# Mutating a nanobody against signal recognition particle 19 kDa protein

The target was signal recognition particle 19 kDa protein from Thermoprotei.

Target sequence: MNFFPKRILWLSYFDPNIPRRLGRRIPKKSLIRRPRPEEILEACKSLGIKCEINKEKRYPRLWYQESFMITAYYDGKKTELIKSLLKILQNIIRK

Starting nanobody, numbered sequentially: EVQLVESGGGLVQAGGSLRLSCVASGIDVDLYGLAWYRQPPGNERDWVATIMPVGTTYADSVKGRFTVSRDNAKNTLYLQMNSLEPEDTATYYCWDRYNKIWGQGTLVTVSS

Co-folded model of the target and the binder:
């Protein structure tokens, strides 16, 4: 098995209710709400990548919110990882 | 039940091309990270390529020669192998990383 480099993501990347300047990295209407940490971990499992959530670290511009750090192990492009996670999250968050 | 079935292996001369297929059931190929591995005779399995819902990655030894793709309507993953070399001789496996399921493998033999 190959070793994969770390990619640092933030839960705020996937929050449709914040502007891009505050960290959103997805189209505004692509999700109906910010994912829960467990939903991020489930999406990682579907992709077959290792992910870890650090609830003690917050996105700097959103320190007052639950904008946790996500460590994902993936050797491709970070933008591809975000888009792949989004596709899975759209399937999980459909209520 | 998740199942992966590889096909398309065979004997090919160096410089030739071959396309492998991996038909999946029990999972949606466009919602999972899937991979190709290969096991040369007498050696361990080596990672070849990964396909994600968005994006692909390749081992350095196959970049530019191999291409992974999928057909969502047929729920099938493909490995297009071009400019084959004798060192590519191996049993090729499709791998579901989430469910930890291997296919049965398909043998590729590249002759000089």
């Amino acid at each position: 098995m190959n070793f994969f480099p770390k990619r640092i993501l933030w839960l705020s990347y996937f929050d449709p209710n914040i502007p891009r300047r505050l960290g959103r990295r997805i189209p505004k209407k692509s999700l109906i709400r910010r994912p829960r940490p467990e939903e991020i971990l489930e999406a990682c499992k579907s992709l077959g990548i290792k992910c870890e959530i650090n609830k003690e670290k917050r996105y700097p511009r959103l320190w007052y919110q639950e904008s946790f750090m996500i460590t994902a192990y993936y050797d491709g492009k970070k933008t591809e990882l975000i888009k792949s996670l989004l596709k899975i999250l759209q399937n999980i968050i459909r209520k | 039940e998740v199942q992966l079935v590889e096909s398309g292996g065979g004997l090919v001369q160096a410089g030739g091309s071959l396309r492998l297929s991996c038909v999946a059931s029990g999972i949606d190929v466009d919602l999972y990270g899937l991979a190709w591995y290969r096991q040369p005779p007498g050696n361990e399995r080596d990672w070849v390529a990964t396909i994600m819902p968005v994006g692909t990655t390749y081992a350095d030894s196959v970049k530019g020669r191999f291409t992974v793709s999928r057909d969502n309507a047929k729920n099938t993953l493909y490995l297009q192998m071009n400019s084959l070399e004798p060192e590519d001789t191996a049993t090729y496996y499709c791998w579901d990383r989430y469910n930890k399921i291997w296919g049965q493998g398909t043998l590729v033999t590249v002759s000089s």

All structures and binding effects were computed rather than measured.

## 1. G33N, V54E and T57I

The predicted effect of G33N, V54E and T57I on binding was strongly detrimental, so the starting design remained the template. Its G33 made a backbone hydrogen bond with target S46, V54 lay against target E80 and K83, and T57 against target D75. The mutant could not be placed reliably. A glutamate near E80 may have been repelled, but no mutation was tested separately.

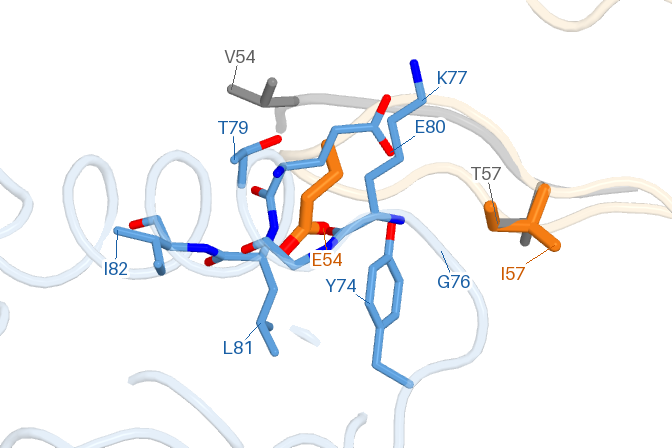
V54E and T57I overlaid on the earlier pose near target Y74 and E80, with old side chains gray, new ones orange and target residues blue. Only one of the repeated predictions is pictured each time, with dashes for its possible hydrogen bonds; only those that persist from model to model count as bonds in the text.

## 2. L31E

Against the target, L31E made for a far worse predicted binder. L31, in CDR1, had rested on target K87 and I88, whereas the mutant had no dependable pose. Although glutamate can pair with lysine, the leucine's nonpolar contact probably mattered more here.

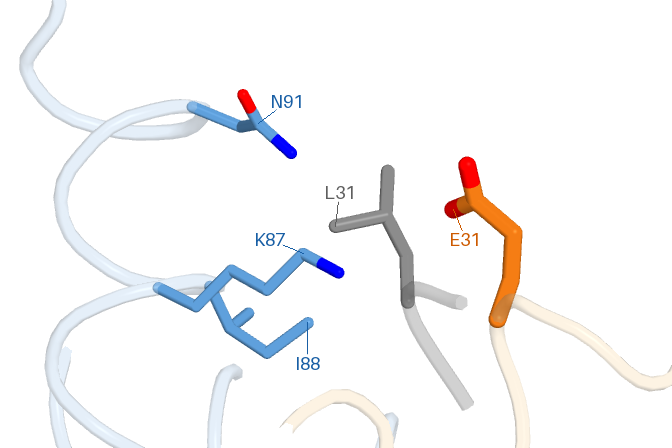
L31E beside target K87, I88 and N91.

## 3. Y32S, M52L and T57S

According to the structural model, Y32S, M52L and T57S increased binding, and this mutant became the template. In CDR2, methionine 52 had contacted target L47 and Y74, while leucine reached I49, Y74 and S84. Serine 57 hydrogen-bonded to target D75, where threonine had only packed.

In CDR1, serine 32 merely grazed target L47, where tyrosine had leaned on S46. The binder's G33 lost its backbone bond, and its R70 no longer sat near the like-charged target K87. Any of the mutations could have supplied the gain.

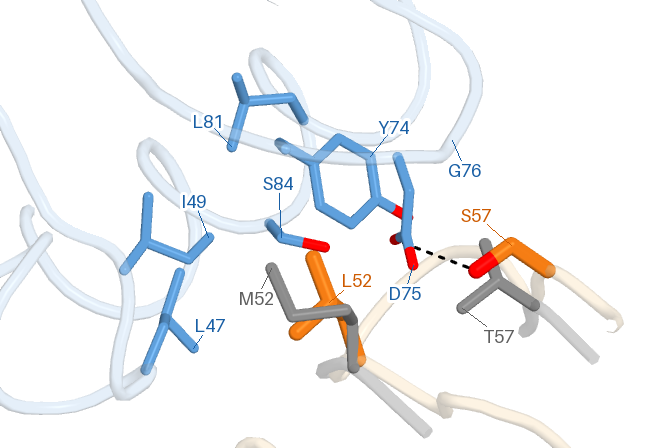
M52L and T57S near target L47, I49, Y74, D75 and S84.

## 4. T50P, L52Y and Y98L

The T50P, L52Y and Y98L changes together seemed to do little to predicted binding, and the template was kept. Binder position 50 had no consistent contact as either residue. Tyrosine 52 retained target I49 and Y74 but not S84. In CDR3, Y98 had covered target K45 and S46, whereas leucine only brushed S46. The binder's G33 regained its backbone bond, so gains and losses may have cancelled.

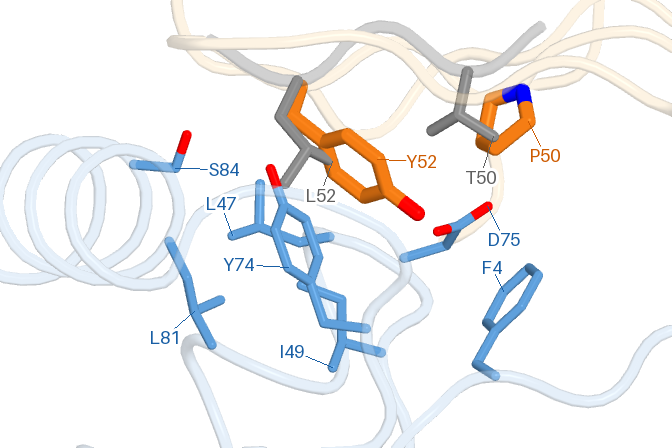
L52Y and T50P near target L47, I49, Y74 and S84.

## 5. L31H and R97L

Compared with the template, the L31H and R97L mutant was predicted to bind far more weakly. No convincing pose emerged. Besides replacing the leucine against target K87 and I88, it removed a CDR3 arginine that hydrogen-bonded to the backbone of target L47 and G48. A leucine side chain cannot make such bonds, though either mutation could have caused the drop.

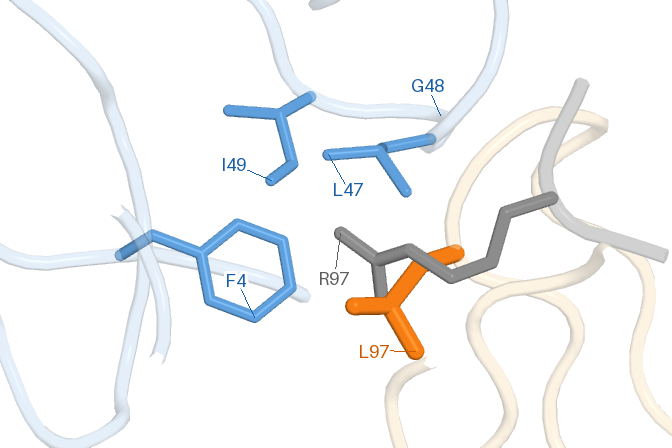
R97L near target F4, L47, G48 and I49.

## 6. G33K, G55R and Y98H

The computed effect of G33K, G55R and Y98H was highly unfavorable. In the template, G33 skimmed target S46 and L47, G55 skimmed target Y74 and E80, and Y98 lay on target K45 and S46. The mutant's placement was uncertain. Long, charged side chains may not have fitted where the glycines had been.

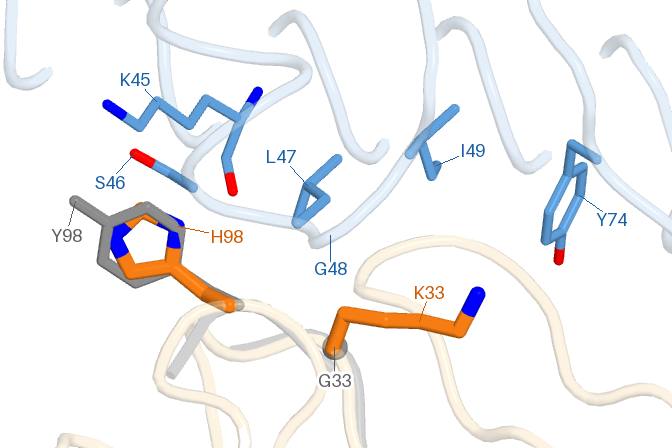
Y98H and G33K overlaid on the earlier pose near target K45, S46 and L47.

## 7. G33A

G33A made for an essentially unchanged binder in the predictions and was not carried forward. The added methyl group settled against target L47, which glycine had only grazed. Binder L31 and R97 picked up target N91 and F4, respectively, but binder L52 lost I49, V54 lost E80, and R70 again approached the like-charged K87. There was apparently room for a methyl, without net benefit.

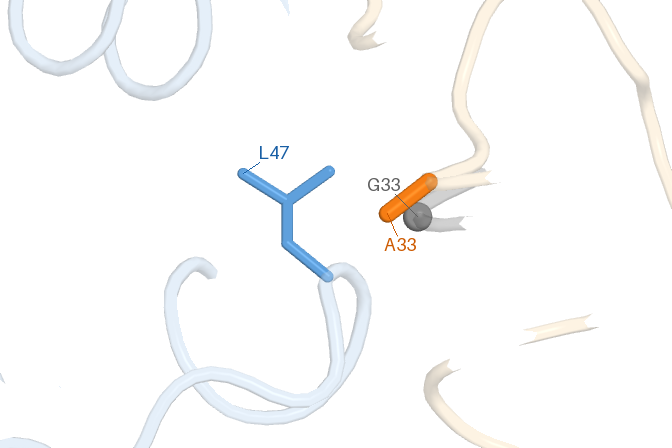
G33A beside target L47.

## 8. S32Q

In the model, S32Q increased binding, and the mutant became the template. Serine had only just reached target L47, and glutamine was similarly marginal against S46. Nearby, binder G33 recovered its backbone bond to S46 and L52 gained target L47, while L31 lost target I88 and R97 lost its bond to target G48. The benefit may have been indirect, through the seating of CDR1.

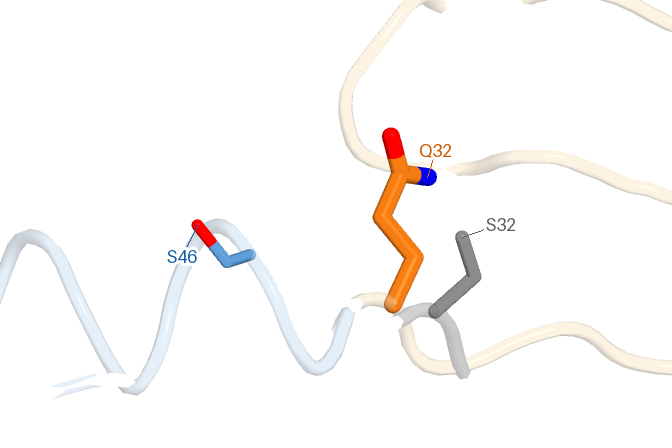
S32Q beside target S46.

## 9. G33L and L52I

The G33L and L52I changes seemed to hurt predicted binding badly. Leucine 33 pressed on target L47 in place of glycine's backbone bond to S46. Isoleucine 52 kept L47 and gained target E80, but gave up I49, Y74 and S84. The nanobody shifted, and its framework W47 left target N2 and D75. Bulk at 33 or different branching at 52 could have displaced it.

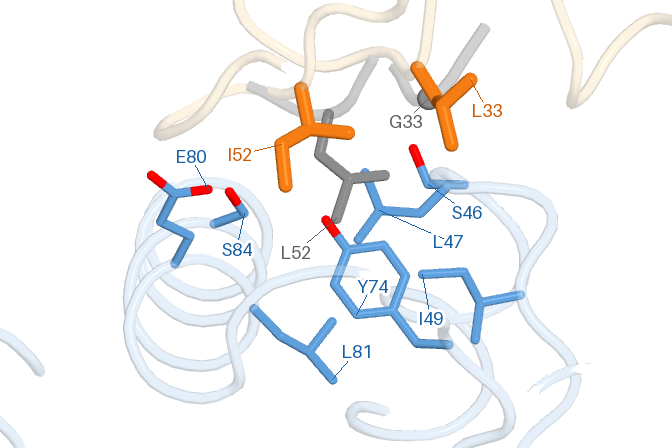
L52I and G33L near target S46, L47, I49, Y74 and E80.

## 10. G55K and Y98W

Set against the template, the G55K and Y98W mutant bound far more weakly in the calculations and lacked a trustworthy pose. Binder Y98 had hydrogen-bonded to target E42 while lying on K45 and S46. Tryptophan is larger and lacks its hydroxyl, but the lysine replacing G55, near target Y74 and E80, could equally have been responsible.

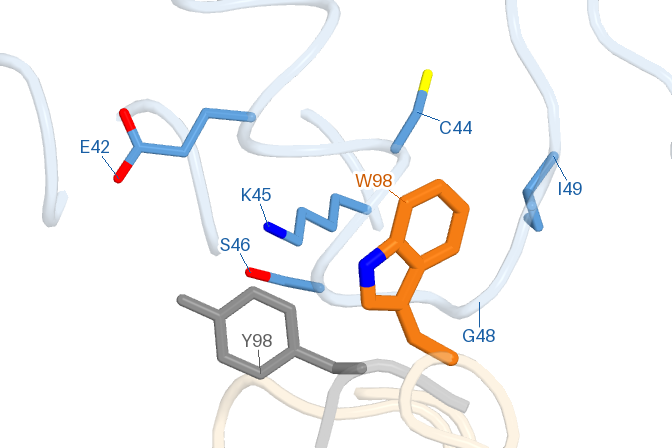
Y98W near target E42, K45 and S46.

## 11. G55L

The predicted effect of G55L was severely detrimental. This CDR2 glycine made only glancing contact with target Y74 and E80, yet replacing it alone left no reliable pose. Glycine allows backbone angles that other residues resist, so it may have been shaping the loop.

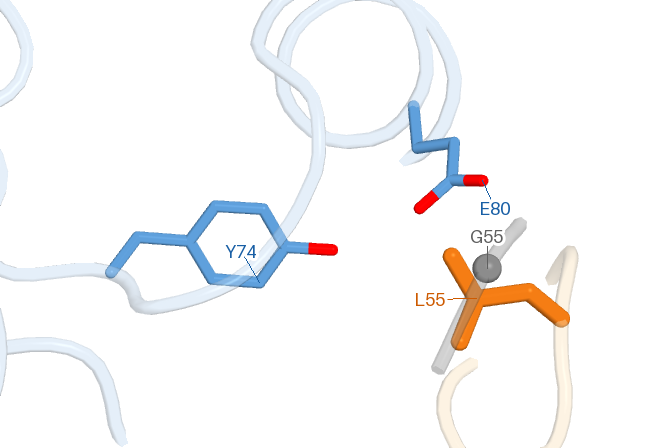
G55L near target Y74 and E80.

## 12. D30S, L31I and P53V

D30S, L31I and P53V made for a much poorer binder in the model. In the template, D30 formed a salt bridge with target K87, L31 lay against the same lysine, and P53 rested on target L47 and S84. The mutant could not be positioned with confidence. It had lost a charge, the leucine's shape and proline's rigidity at once, so their costs could not be separated.

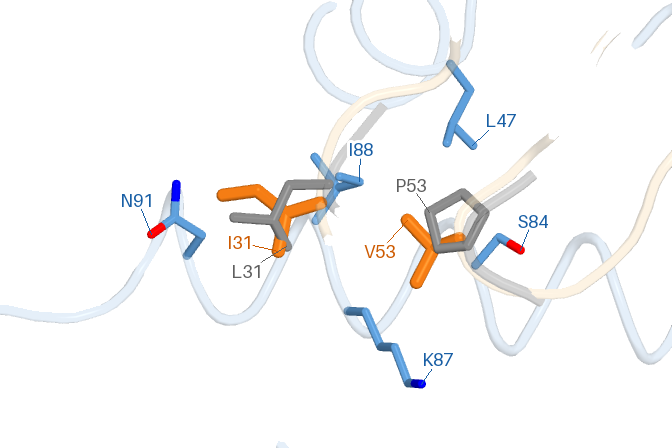
P53V and L31I near target L47, S84, K87 and I88.

## 13. L31N

According to the model, L31N sharply decreased binding. Asparagine formed a hydrogen bond to target N91 but gave up leucine's packing on K87. As with L31E, a polar group appeared to be a poor substitute for nonpolar contact with the lysine's hydrocarbon stem.

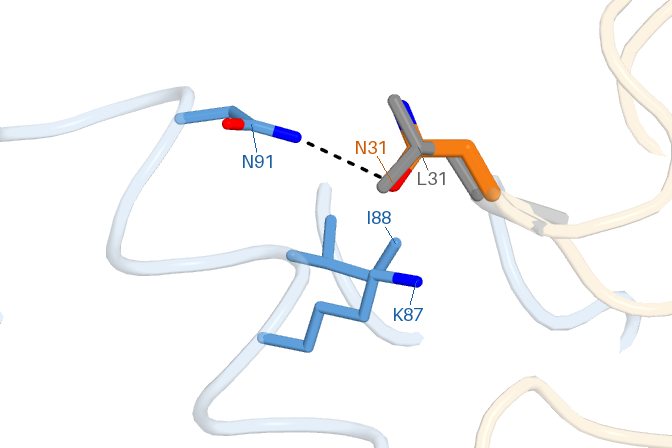
L31N beside target K87, I88 and N91.

## 14. L52Y

The L52Y change seemed to do next to nothing to predicted binding, so the template stayed. Tyrosine kept leucine's contacts with target L47, I49 and Y74 but lost S84. Binder L31 gained target N91, P53 gained I88, and S57 hydrogen-bonded to D75, while binder W47 moved off D75. This largely hydrophobic patch appeared to accept either side chain.

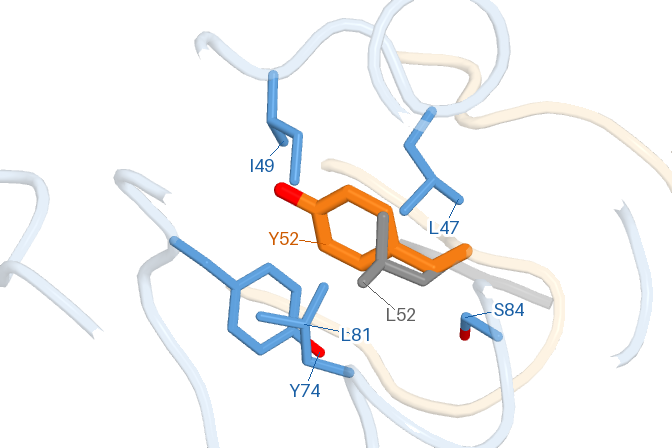
L52Y near target L47, I49, Y74 and S84.

## 15. G33S and G55L

Relative to the template, the G33S and G55L mutant was expected to bind much less tightly. It had no credible pose in which to assess the binder's backbone bond from position 33 to target S46. G55L had been just as damaging alone, so this revealed little about serine at 33.

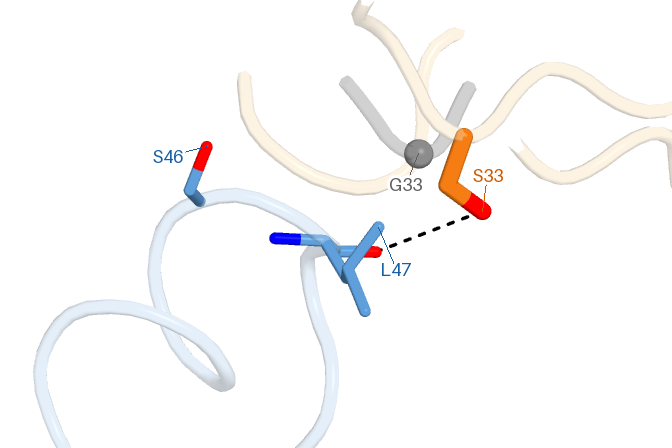
G33S beside target S46 and L47.

## 16. G55E

The modelled effect of G55E on binding was strongly unfavorable, again without a dependable pose. Glutamate could have been repelled by target E80, which the glycine had skimmed along with Y74. However, mutants with neutral or positive residues here had also fared badly, making the loss of glycine the simpler explanation.

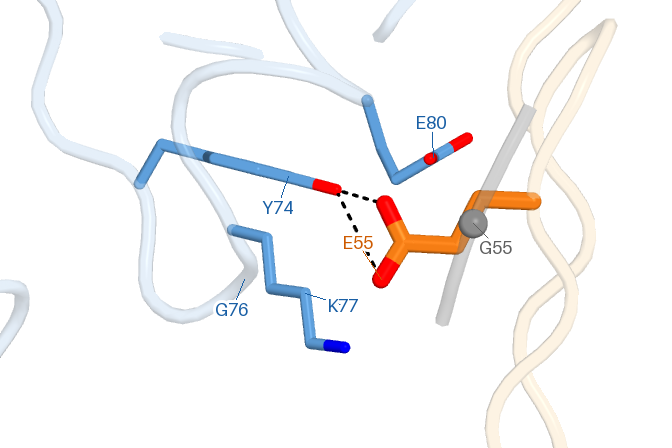
G55E near target Y74, K77 and E80.

## 17. L52N and V54Q

Against the target, L52N and V54Q made for a far weaker predicted binder. L52 had contacted target L47, I49, Y74 and S84, while V54 lay on E80, K83 and S84 and made a backbone hydrogen bond with S84. The mutant's pose was unresolved. Polar amides probably suited these packed positions poorly, since burying them costs their bonds to water.

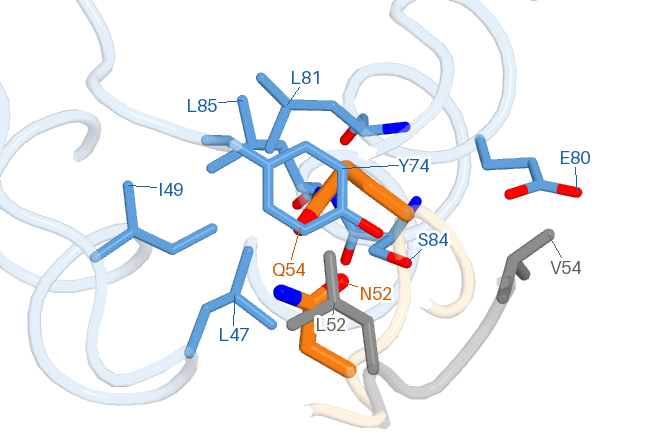
V54Q and L52N overlaid on the earlier pose near target L47, Y74, E80 and S84.

## 18. D30Y

In the structural model, D30Y decreased binding. Tyrosine still hydrogen-bonded to target K87 and also packed against it, but the aspartate's salt bridge was gone. The charge pairing was apparently worth more than the added surface.

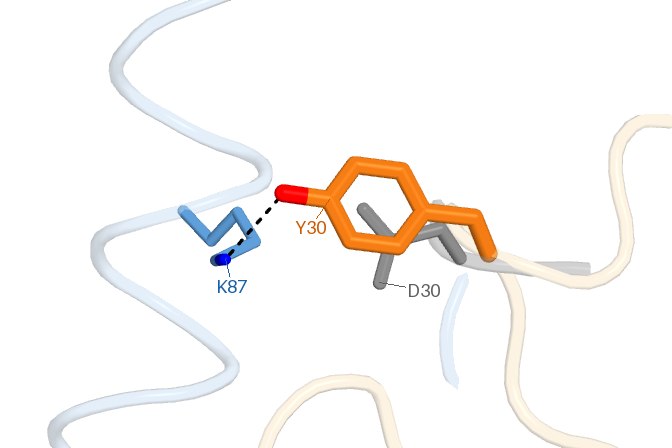
D30Y beside target K87.

## 19. L52Y and S57T

The L52Y and S57T changes seemed to help predicted binding, and the mutant became the template. Tyrosine again held target L47, I49 and Y74 while giving up S84. Serine 57 had lain against Y74, whereas threonine, the starting residue, packed on target D75. Binder L31 gained target N91, P53 gained I88 and R97 regained its bond to G48, although framework W47 left N2 and D75. Since L52Y alone had been neutral, threonine appeared to supply the gain, at least alongside Y52.

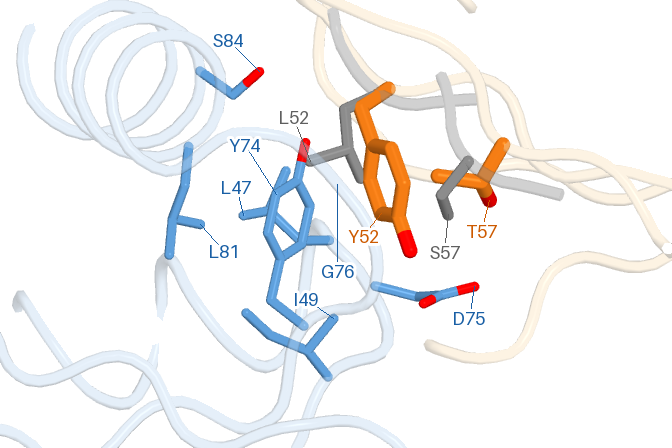
L52Y and S57T near target L47, I49, Y74 and D75.

## The resulting design

Mutant 19 was the best overall, differing from the start by Y32Q and M52Y. It was predicted to bind far better than the starting nanobody, with moderate confidence in the modelled interface.

Final sequence: EVQLVESGGGLVQAGGSLRLSCVASGIDVDLQGLAWYRQPPGNERDWVATIYPVGTTYADSVKGRFTVSRDNAKNTLYLQMNSLEPEDTATYYCWDRYNKIWGQGTLVTVSS

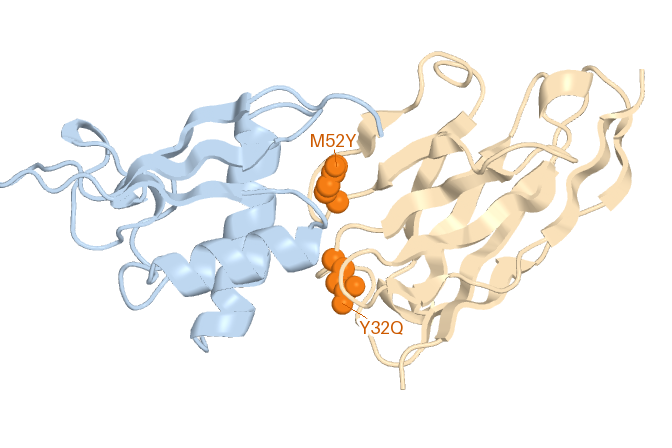
The final complex, with the target pale blue, the binder pale orange and side chains that differ from the start as orange spheres.

## What the predictions favored

Around target K87, the predictions favored a negative charge at binder position 30 and leucine at 31. A new hydrogen bond did not make up for losing either.

At the patch formed by target L47, I49 and Y74, they favored leucine or tyrosine at binder position 52, with tyrosine doing best alongside T57 against target D75. Binder P53 and V54 covered the target helix around S84, and were replaced only in combinations, all of which fared poorly.

Along target K45 to G48, the best design used G33 and R97 for hydrogen bonds to the target backbone and Y98 for packing, though one neutral mutant carried leucine at 98. Glutamine was preferred to serine at binder position 32 despite making little contact.

The clearest things to avoid were replacing binder G55 and putting polar residues at 31. Evidence from combined mutations also argued, less firmly, against anything larger than alanine at 33 and against glutamate or glutamine at 54.